Mutating a nanobody against an archaeal nucleotidyl transferase domain

The target is an archaeal polymerase nucleotidyl transferase domain-containing protein.

Target sequence: MDKTANKIDKKTYQLIKKHLKFLKKFKPQKIILFGSRARGEHLEGSDVDLIIISENFQGVEFRERISRAYGLWDKKQNLDIICYTPEEIKKRINQLGIVQQAVKEGIEIKY

Starting nanobody and first reference, numbered sequentially: QVQLQESGGGLVQAGGSLRLSCAASEHTDSIYIAGWFRQAPGKEREFVAAIFWRSGRAYYADSVKGRFTISRDNAKRTQYLQMSSLKPEDTAVYYCAALVRDDDSDDRAGSEYWGQGTQVTVSS

Here is the predicted structure of the unmutated complex.
């Protein structure tokens, strides 16, 4: 895959920017786009796939983190999301698994 | 605690097809992402495919795109890997995996569970 970590398509970036006001409520240290939009293989209307990394998830159960994220997101745009603290994501990227793969293929979003 | 059980592995000739299944324990309704990894002899375990359970959106390693399809059946709590156009380099032990939203573990970040693996051997 020949994409650099800093390139995403303009429509995907605009979709993420539309929701950044709400995502900032988590005070994220990092937002990672992954999936078809990160690979440039998406079709119009495809889901947006994000990893949100925030210390504010500390002490919050995994299901609740996801519920809060979906409550802030526009239901009409499909979203798949993973929510971790910085310490949790460091652990996951050192273990083989689904999350490590998402981070490996992902692109950090600068806003 | 989630238990995953693979089935469907075996010996198949190059160019052939095989369907792997992975059933989750009857008491889980909290699979968030399901997937498959594989480990060939002398190599590290590698990603093959994953699917978000709710949306049905699938992701594939470059080496299997166009040949493999991951799917799930929510009623049966089962994920599938349909493998087509198989090559000798697809020979590996295939492991199913799942990230669950709710479990009885103390891991507040969700847990990734693994099956025991099923052998796929592709002969030339």
């Amino acid at each position: 895959m020949d994409k650099t970590a800093n390139k995403i398509d303009k429509k995907t970036y605009q979709l993420i920017k539309k929701h950044l006001k709400f995502l900032k409520k988590f005070k994220p240290q990092k937002i990672i786009l992954f999936g078809s939009r990160a690979r440039g293989e998406h079709l119009e209307g495809s889901d947006v796939d994000l990893i949100i990394i925030s210390e504010n998830f500390q002490g919050v159960e995994f299901r609740e983190r996801i519920s809060r994220a979906y409550g802030l997101w526009d239901k009409k745009q499909n979203l798949d999301i993973i929510c971790y603290t910085p310490e949790e994501i460091k652990k996951r990227i050192n273990q083989l698994g689904i999350v490590q793969q998402a981070v490996k293929e992902g692109i950090e979003i600068k806003y | 605690q989630v238990q995953l059980q693979e089935s469907g592995g075996g010996l198949v000739q190059a160019g052939g097809s095989l369907r792997l299944s992975c059933a989750a324990s009857e008491h889980t309704d909290s699979i968030y992402i399901a997937g498959w990894f594989r480990q060939a002899p002398g190599k590290e375990r590698e990603f093959v495919a994953a699917i978000f359970w709710r949306s049905g959106r699938a992701y594939y390693a470059d080496s299997v795109k166009g040949r493999f399809t991951i799917s799930r059946d929510n009623a049966k709590r089962t994920q599938y890997l349909q493998m087509s156009s198989l090559k000798p380099e697809d020979t590996a032990v295939y492991y199913c995996a799942a990230l669950v939203r709710d479990d009885d573990s103390d891991d507040r970040a969700g847990s990734e569970y693994w099956g025991q693996g099923t052998q796929v051997t592709v002969s030339s």

All structures and outcomes here are predicted rather than measured, and real binding may differ.

1. In the model, does I33W/R57K/G110R tighten or loosen the complex? Result: It loosens it. In the reference, Ile33 (CDR1) rests against target Ile82 and Ile98, Arg57 (CDR2) forms salt bridges with target Asp47, Asp49 and Asp80, and the Gly110 backbone (CDR3) hydrogen-bonds to target Arg92. The variant cannot be placed reliably, and no single mutation can be blamed.

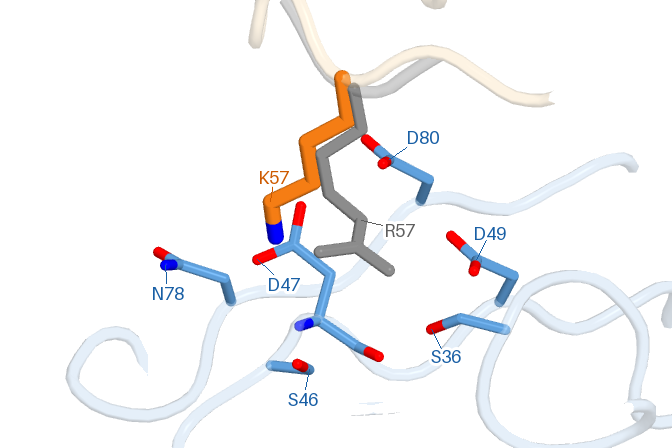
R57K overlaid on the reference pose near target Asp47, Asp49 and Asp80, with the old side chain gray, the new orange and target residues blue. In every panel, a dashed line is a polar contact in that particular model; a bond that most other predictions lack is treated as absent in the text.

2. Is predicted binding preserved, improved or reduced following A109R? Result: Reduced. Ala109 in CDR3 nestles against target Tyr84 and Glu88, its backbone hydrogen-bonding to the tyrosine. Arginine may be too bulky here, though its position is uncertain.

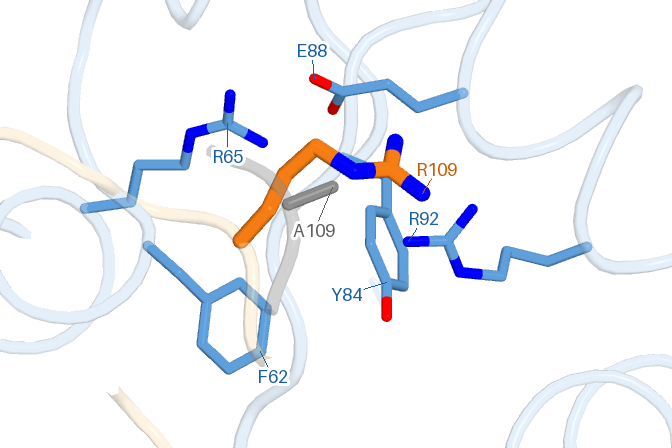
A109R overlaid on the reference pose near target Tyr84, Glu88 and Arg92.

3. Should we expect D102Y to boost binding? Result: Yes, a boost is predicted. Asp102 in CDR3 has no stable partner, whereas tyrosine lies against target Arg63. Aromatic rings pair well with arginine, which may outweigh the lost salt bridge between binder Arg108 and target Glu61. D102Y joins the reference.

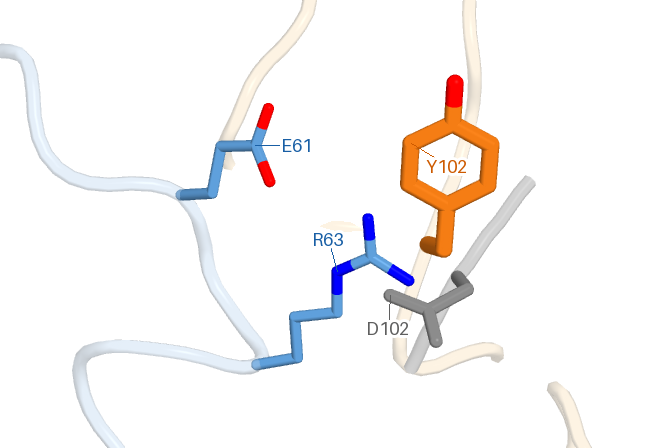
D102Y beside target Glu61 and Arg63.

4. Does L99V/Y102F/R108P reduce predicted binding? Result: Yes, sharply. In the reference CDR3, Leu99 grazes a hydrophobic target patch including Phe62, Tyr102 meets target Arg63, and Arg108 has no lasting contact. No dependable pose emerges. Proline might distort the loop, but its effect is not isolated.

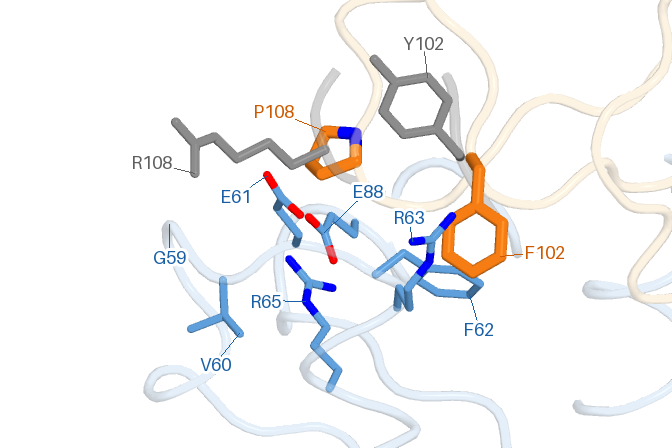
R108P and Y102F near target Glu61, Phe62 and Arg63.

5. Does F52H weaken or strengthen the modelled grip? Result: It weakens it greatly. Phe52 in CDR2 presses against target Phe34 and Asp80. The smaller, more polar histidine probably covers this surface poorly, although the model cannot settle on a pose.

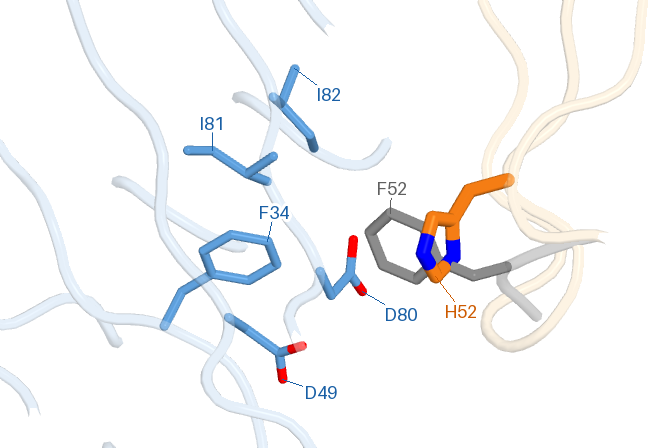
F52H near target Phe34, Asp80 and Ile82.

6. Does Y102E tighten or loosen the computed complex? Result: It loosens it considerably. Binder Tyr102 leans on target Arg63, while the glutamate variant has no trustworthy placement. As with the original aspartate, an opposite charge seems a poor substitute for the ring.

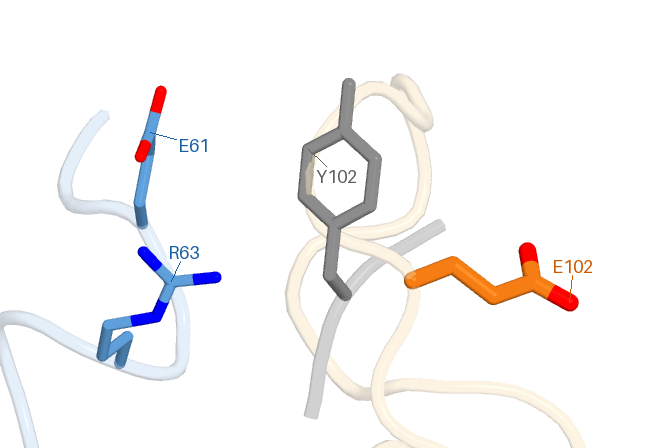
Y102E beside target Glu61 and Arg63.

7. Does Y102N preserve, improve or reduce predicted binding? Result: It reduces it. Asparagine gives up the tyrosine's contact with target Arg63, which now forms a salt bridge with binder Asp103 but also nears the like-charged binder Arg101. Binder Arg108 touches target Glu61 again. Tyrosine's advantage apparently goes beyond being neutral.

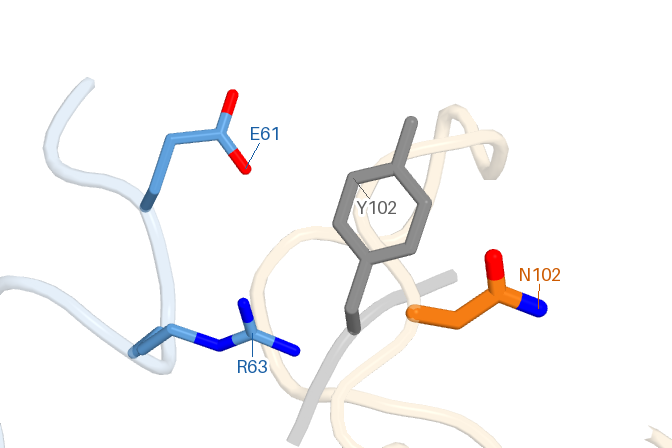
Y102N beside target Glu61 and Arg63.

8. Should we expect I33V/S55Q/G110R to boost binding? Result: No, expect a steep decline. In the reference, Ile33 contacts target Ile82 and Ile98, Ser55 (CDR2) hydrogen-bonds to target Asp80, and the Gly110 backbone bonds to target Arg92. The variant's pose is unresolved, and the mutations' effects cannot be separated.

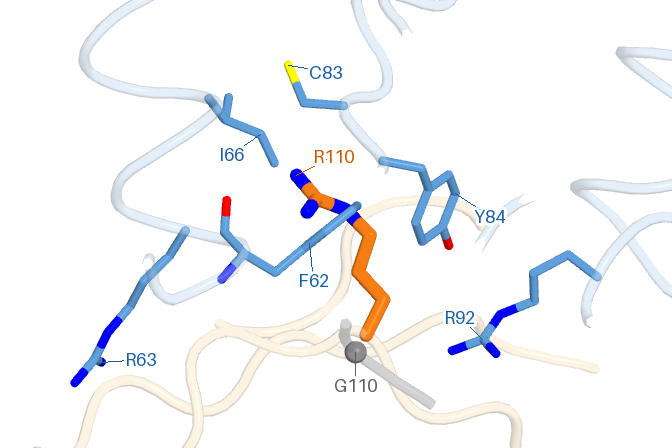
G110R overlaid on the reference pose near target Phe62, Tyr84 and Arg92.

9. Does I33F reduce modelled binding? Result: Yes, severely. Binder Ile33 fits against target Ile82 and Ile98, but phenylalanine yields no convincing arrangement. Both are hydrophobic, so size and shape probably matter here.

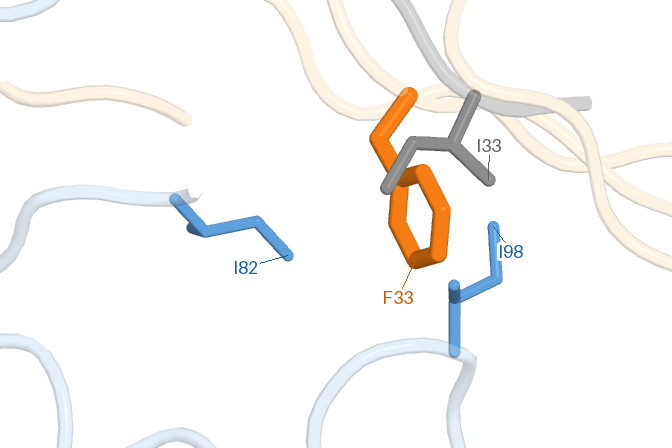
I33F beside target Ile82 and Ile98.

10. Does R101M weaken or strengthen the predicted grip? Result: It strengthens it. Arg101 in CDR3 shares a backbone hydrogen bond with target Arg63, whereas methionine lies against target Phe62 and Arg63. A flexible, uncharged chain plausibly suits these aromatic and positive neighbours. The gain comes even though binder Tyr102 loses its contact and binder Asp103 approaches the like-charged target Glu61. R101M joins the reference.

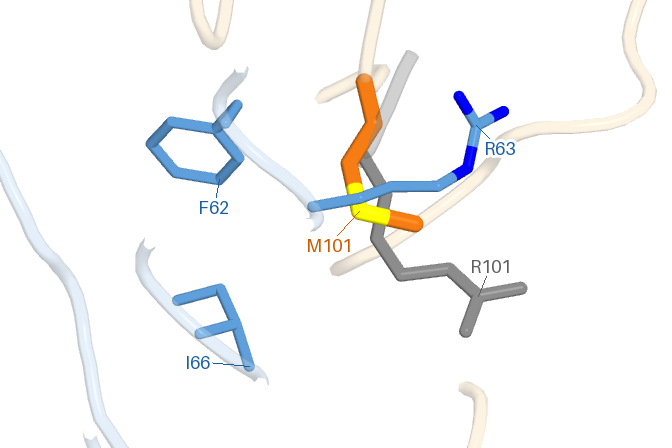
R101M near target Phe62, Arg63 and Ile66.

11. In the model, does D107S tighten or loosen the complex? Result: Neither, it is essentially unchanged. Asp107 in CDR3 only brushes target Lys91, and serine only brushes target Arg92. Binder Asp103 no longer sits near target Glu61, without evident benefit. The reference stays.

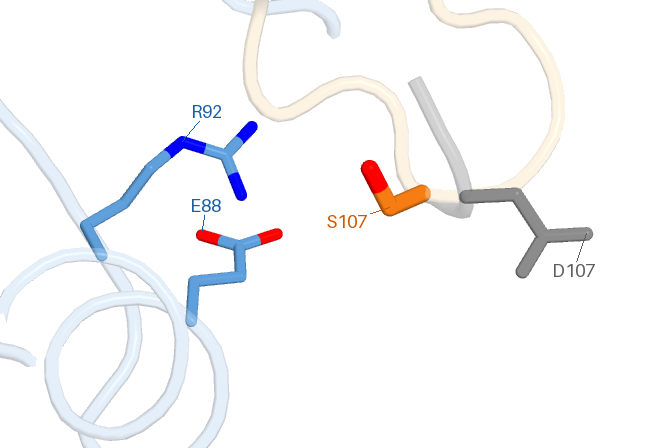
D107S near target Glu88 and Arg92.

12. Is computed binding preserved, improved or reduced following G35Y? Result: Greatly reduced. Binder Gly35 in CDR1 scarcely reaches target Ile98, while tyrosine contacts both it and target Gly97. Binder Tyr59 gains contacts too, but framework Phe37 loses target Ile98, and framework Lys65 loses its salt bridge to target Glu41. The added bulk may unseat an existing fit.

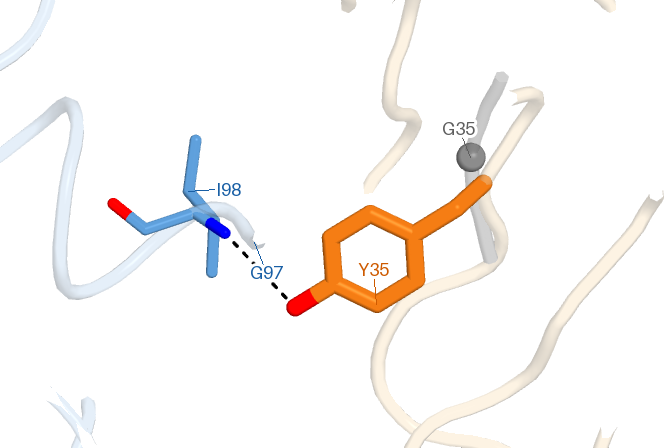
G35Y beside target Gly97 and Ile98.

13. Should we expect a binding boost from G110Y? Result: No, expect a large decline. The binder's Gly110 backbone hydrogen-bonds to target Tyr84 and Arg92. Tyrosine keeps the Arg92 bond, trades the other for one to target Cys83, and presses on target Phe62, Ile82 and Tyr84. Meanwhile, binder Tyr32 loses target Phe62, binder Met101 loses target Arg63, and binder Arg57 loses its salt bridge to target Asp80. The ring seems to fit at the wider interface's expense.

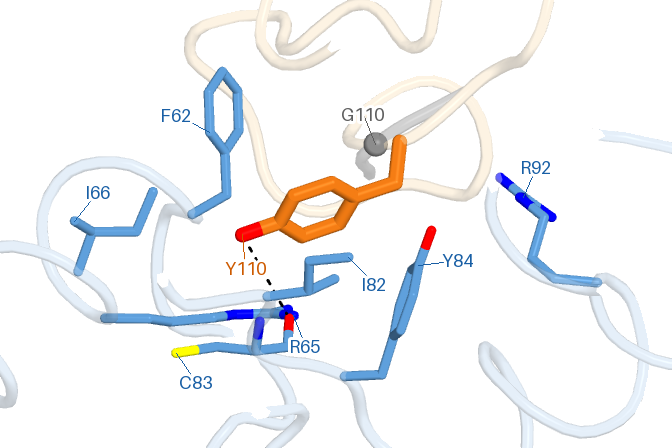
G110Y among target Phe62, Ile82, Cys83, Tyr84 and Arg92.

14. Does F52I/G110P/E112I reduce predicted binding? Result: Yes, heavily. The mutations remove the ring facing target Phe34, constrain the backbone that bonds to target Tyr84 and Arg92, and replace Glu112 (CDR3), which hydrogen-bonds to the backbone of target Ile98 and Val99. Any of these could matter, and no reliable structure distinguishes them.

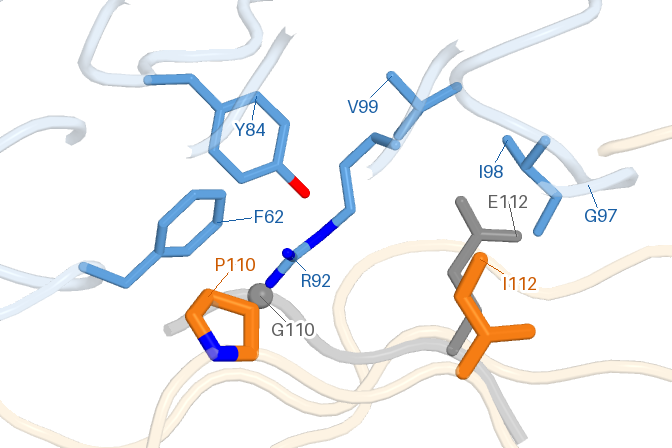
E112I and G110P overlaid on the reference pose near target Tyr84, Arg92, Ile98 and Val99.

15. Would Y59V/M101A/E112S weaken or strengthen the modelled grip? Result: It weakens it greatly. Tyr59 (CDR2) contacts target Gly35 and hydrogen-bonds to target Asp49, binder Met101 covers target Phe62 and Arg63, and binder Glu112 holds the target backbone. The shorter replacements may not reach these partners, but their placement and individual effects are unknown.

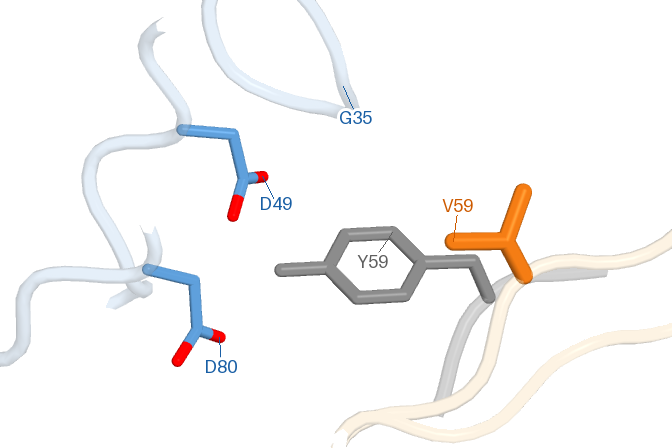
Y59V near target Gly35, Asp49 and Asp80.

16. Does W53L/D107S/R108L tighten or loosen the computed complex? Result: It tightens it. Position 53 (CDR2) has no stable contact before or after, and binder position 107 remains marginal. Unlike the unengaged arginine, binder Leu108 rests on target Gly59 and Glu61, its backbone hydrogen-bonding to target Phe62 and Arg65. Binder Tyr102 regains target Arg63, and binder Asp103 leaves target Glu61. The contacts change most at position 108, but the gain belongs to the whole set, which joins the reference.

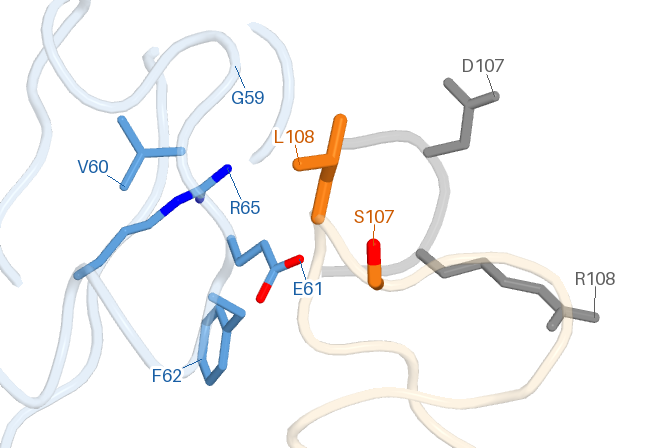
R108L and D107S near target Gly59, Glu61, Phe62 and Arg65, with the old binder overlaid on the new pose.

The best design carries W53L/R101M/D102Y/D107S/R108L. It is predicted to bind far better than the starting nanobody, with moderate confidence in its interface.

Final sequence: QVQLQESGGGLVQAGGSLRLSCAASEHTDSIYIAGWFRQAPGKEREFVAAIFLRSGRAYYADSVKGRFTISRDNAKRTQYLQMSSLKPEDTAVYYCAALVMYDDSDSLAGSEYWGQGTQVTVSS

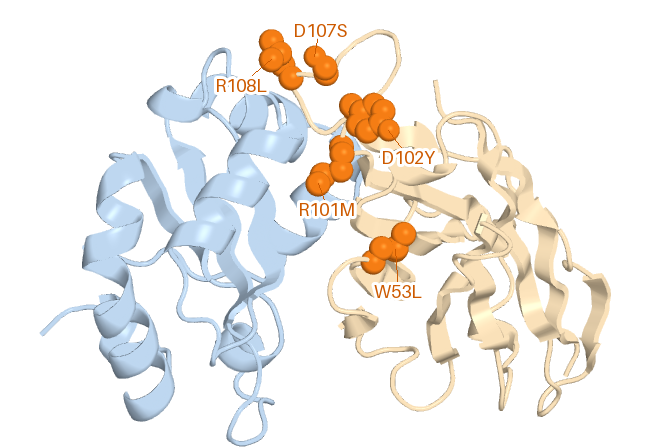
The final complex, with the target pale blue, the binder pale orange and the mutated side chains as orange spheres.

What, then, does this target want from a binder? Around target Phe62 and Arg63, the predictions favor uncharged CDR3 side chains that pack well: methionine at 101, tyrosine at 102 and, though tested only in combination, leucine at 108.

They also favor keeping the hydrophobic contacts, with binder Ile33 on target Ile82 and Ile98, binder Phe52 on target Phe34, and the unvaried framework residues Phe37 and Trp114 around target Gly97. The polar contacts, mutated only in combinations, are retained too: binder Ser55, Arg57 and Tyr59 offer hydrogen bonds and positive charge to the target's aspartate cluster, while binder Glu112 accepts hydrogen bonds from the target backbone.

The predictions argue against bulky replacements for binder Gly35, Ala109 and Gly110, an aromatic ring at 33, histidine at 52, and acidic residues or asparagine at 102. They favor new contacts that leave the central fit intact.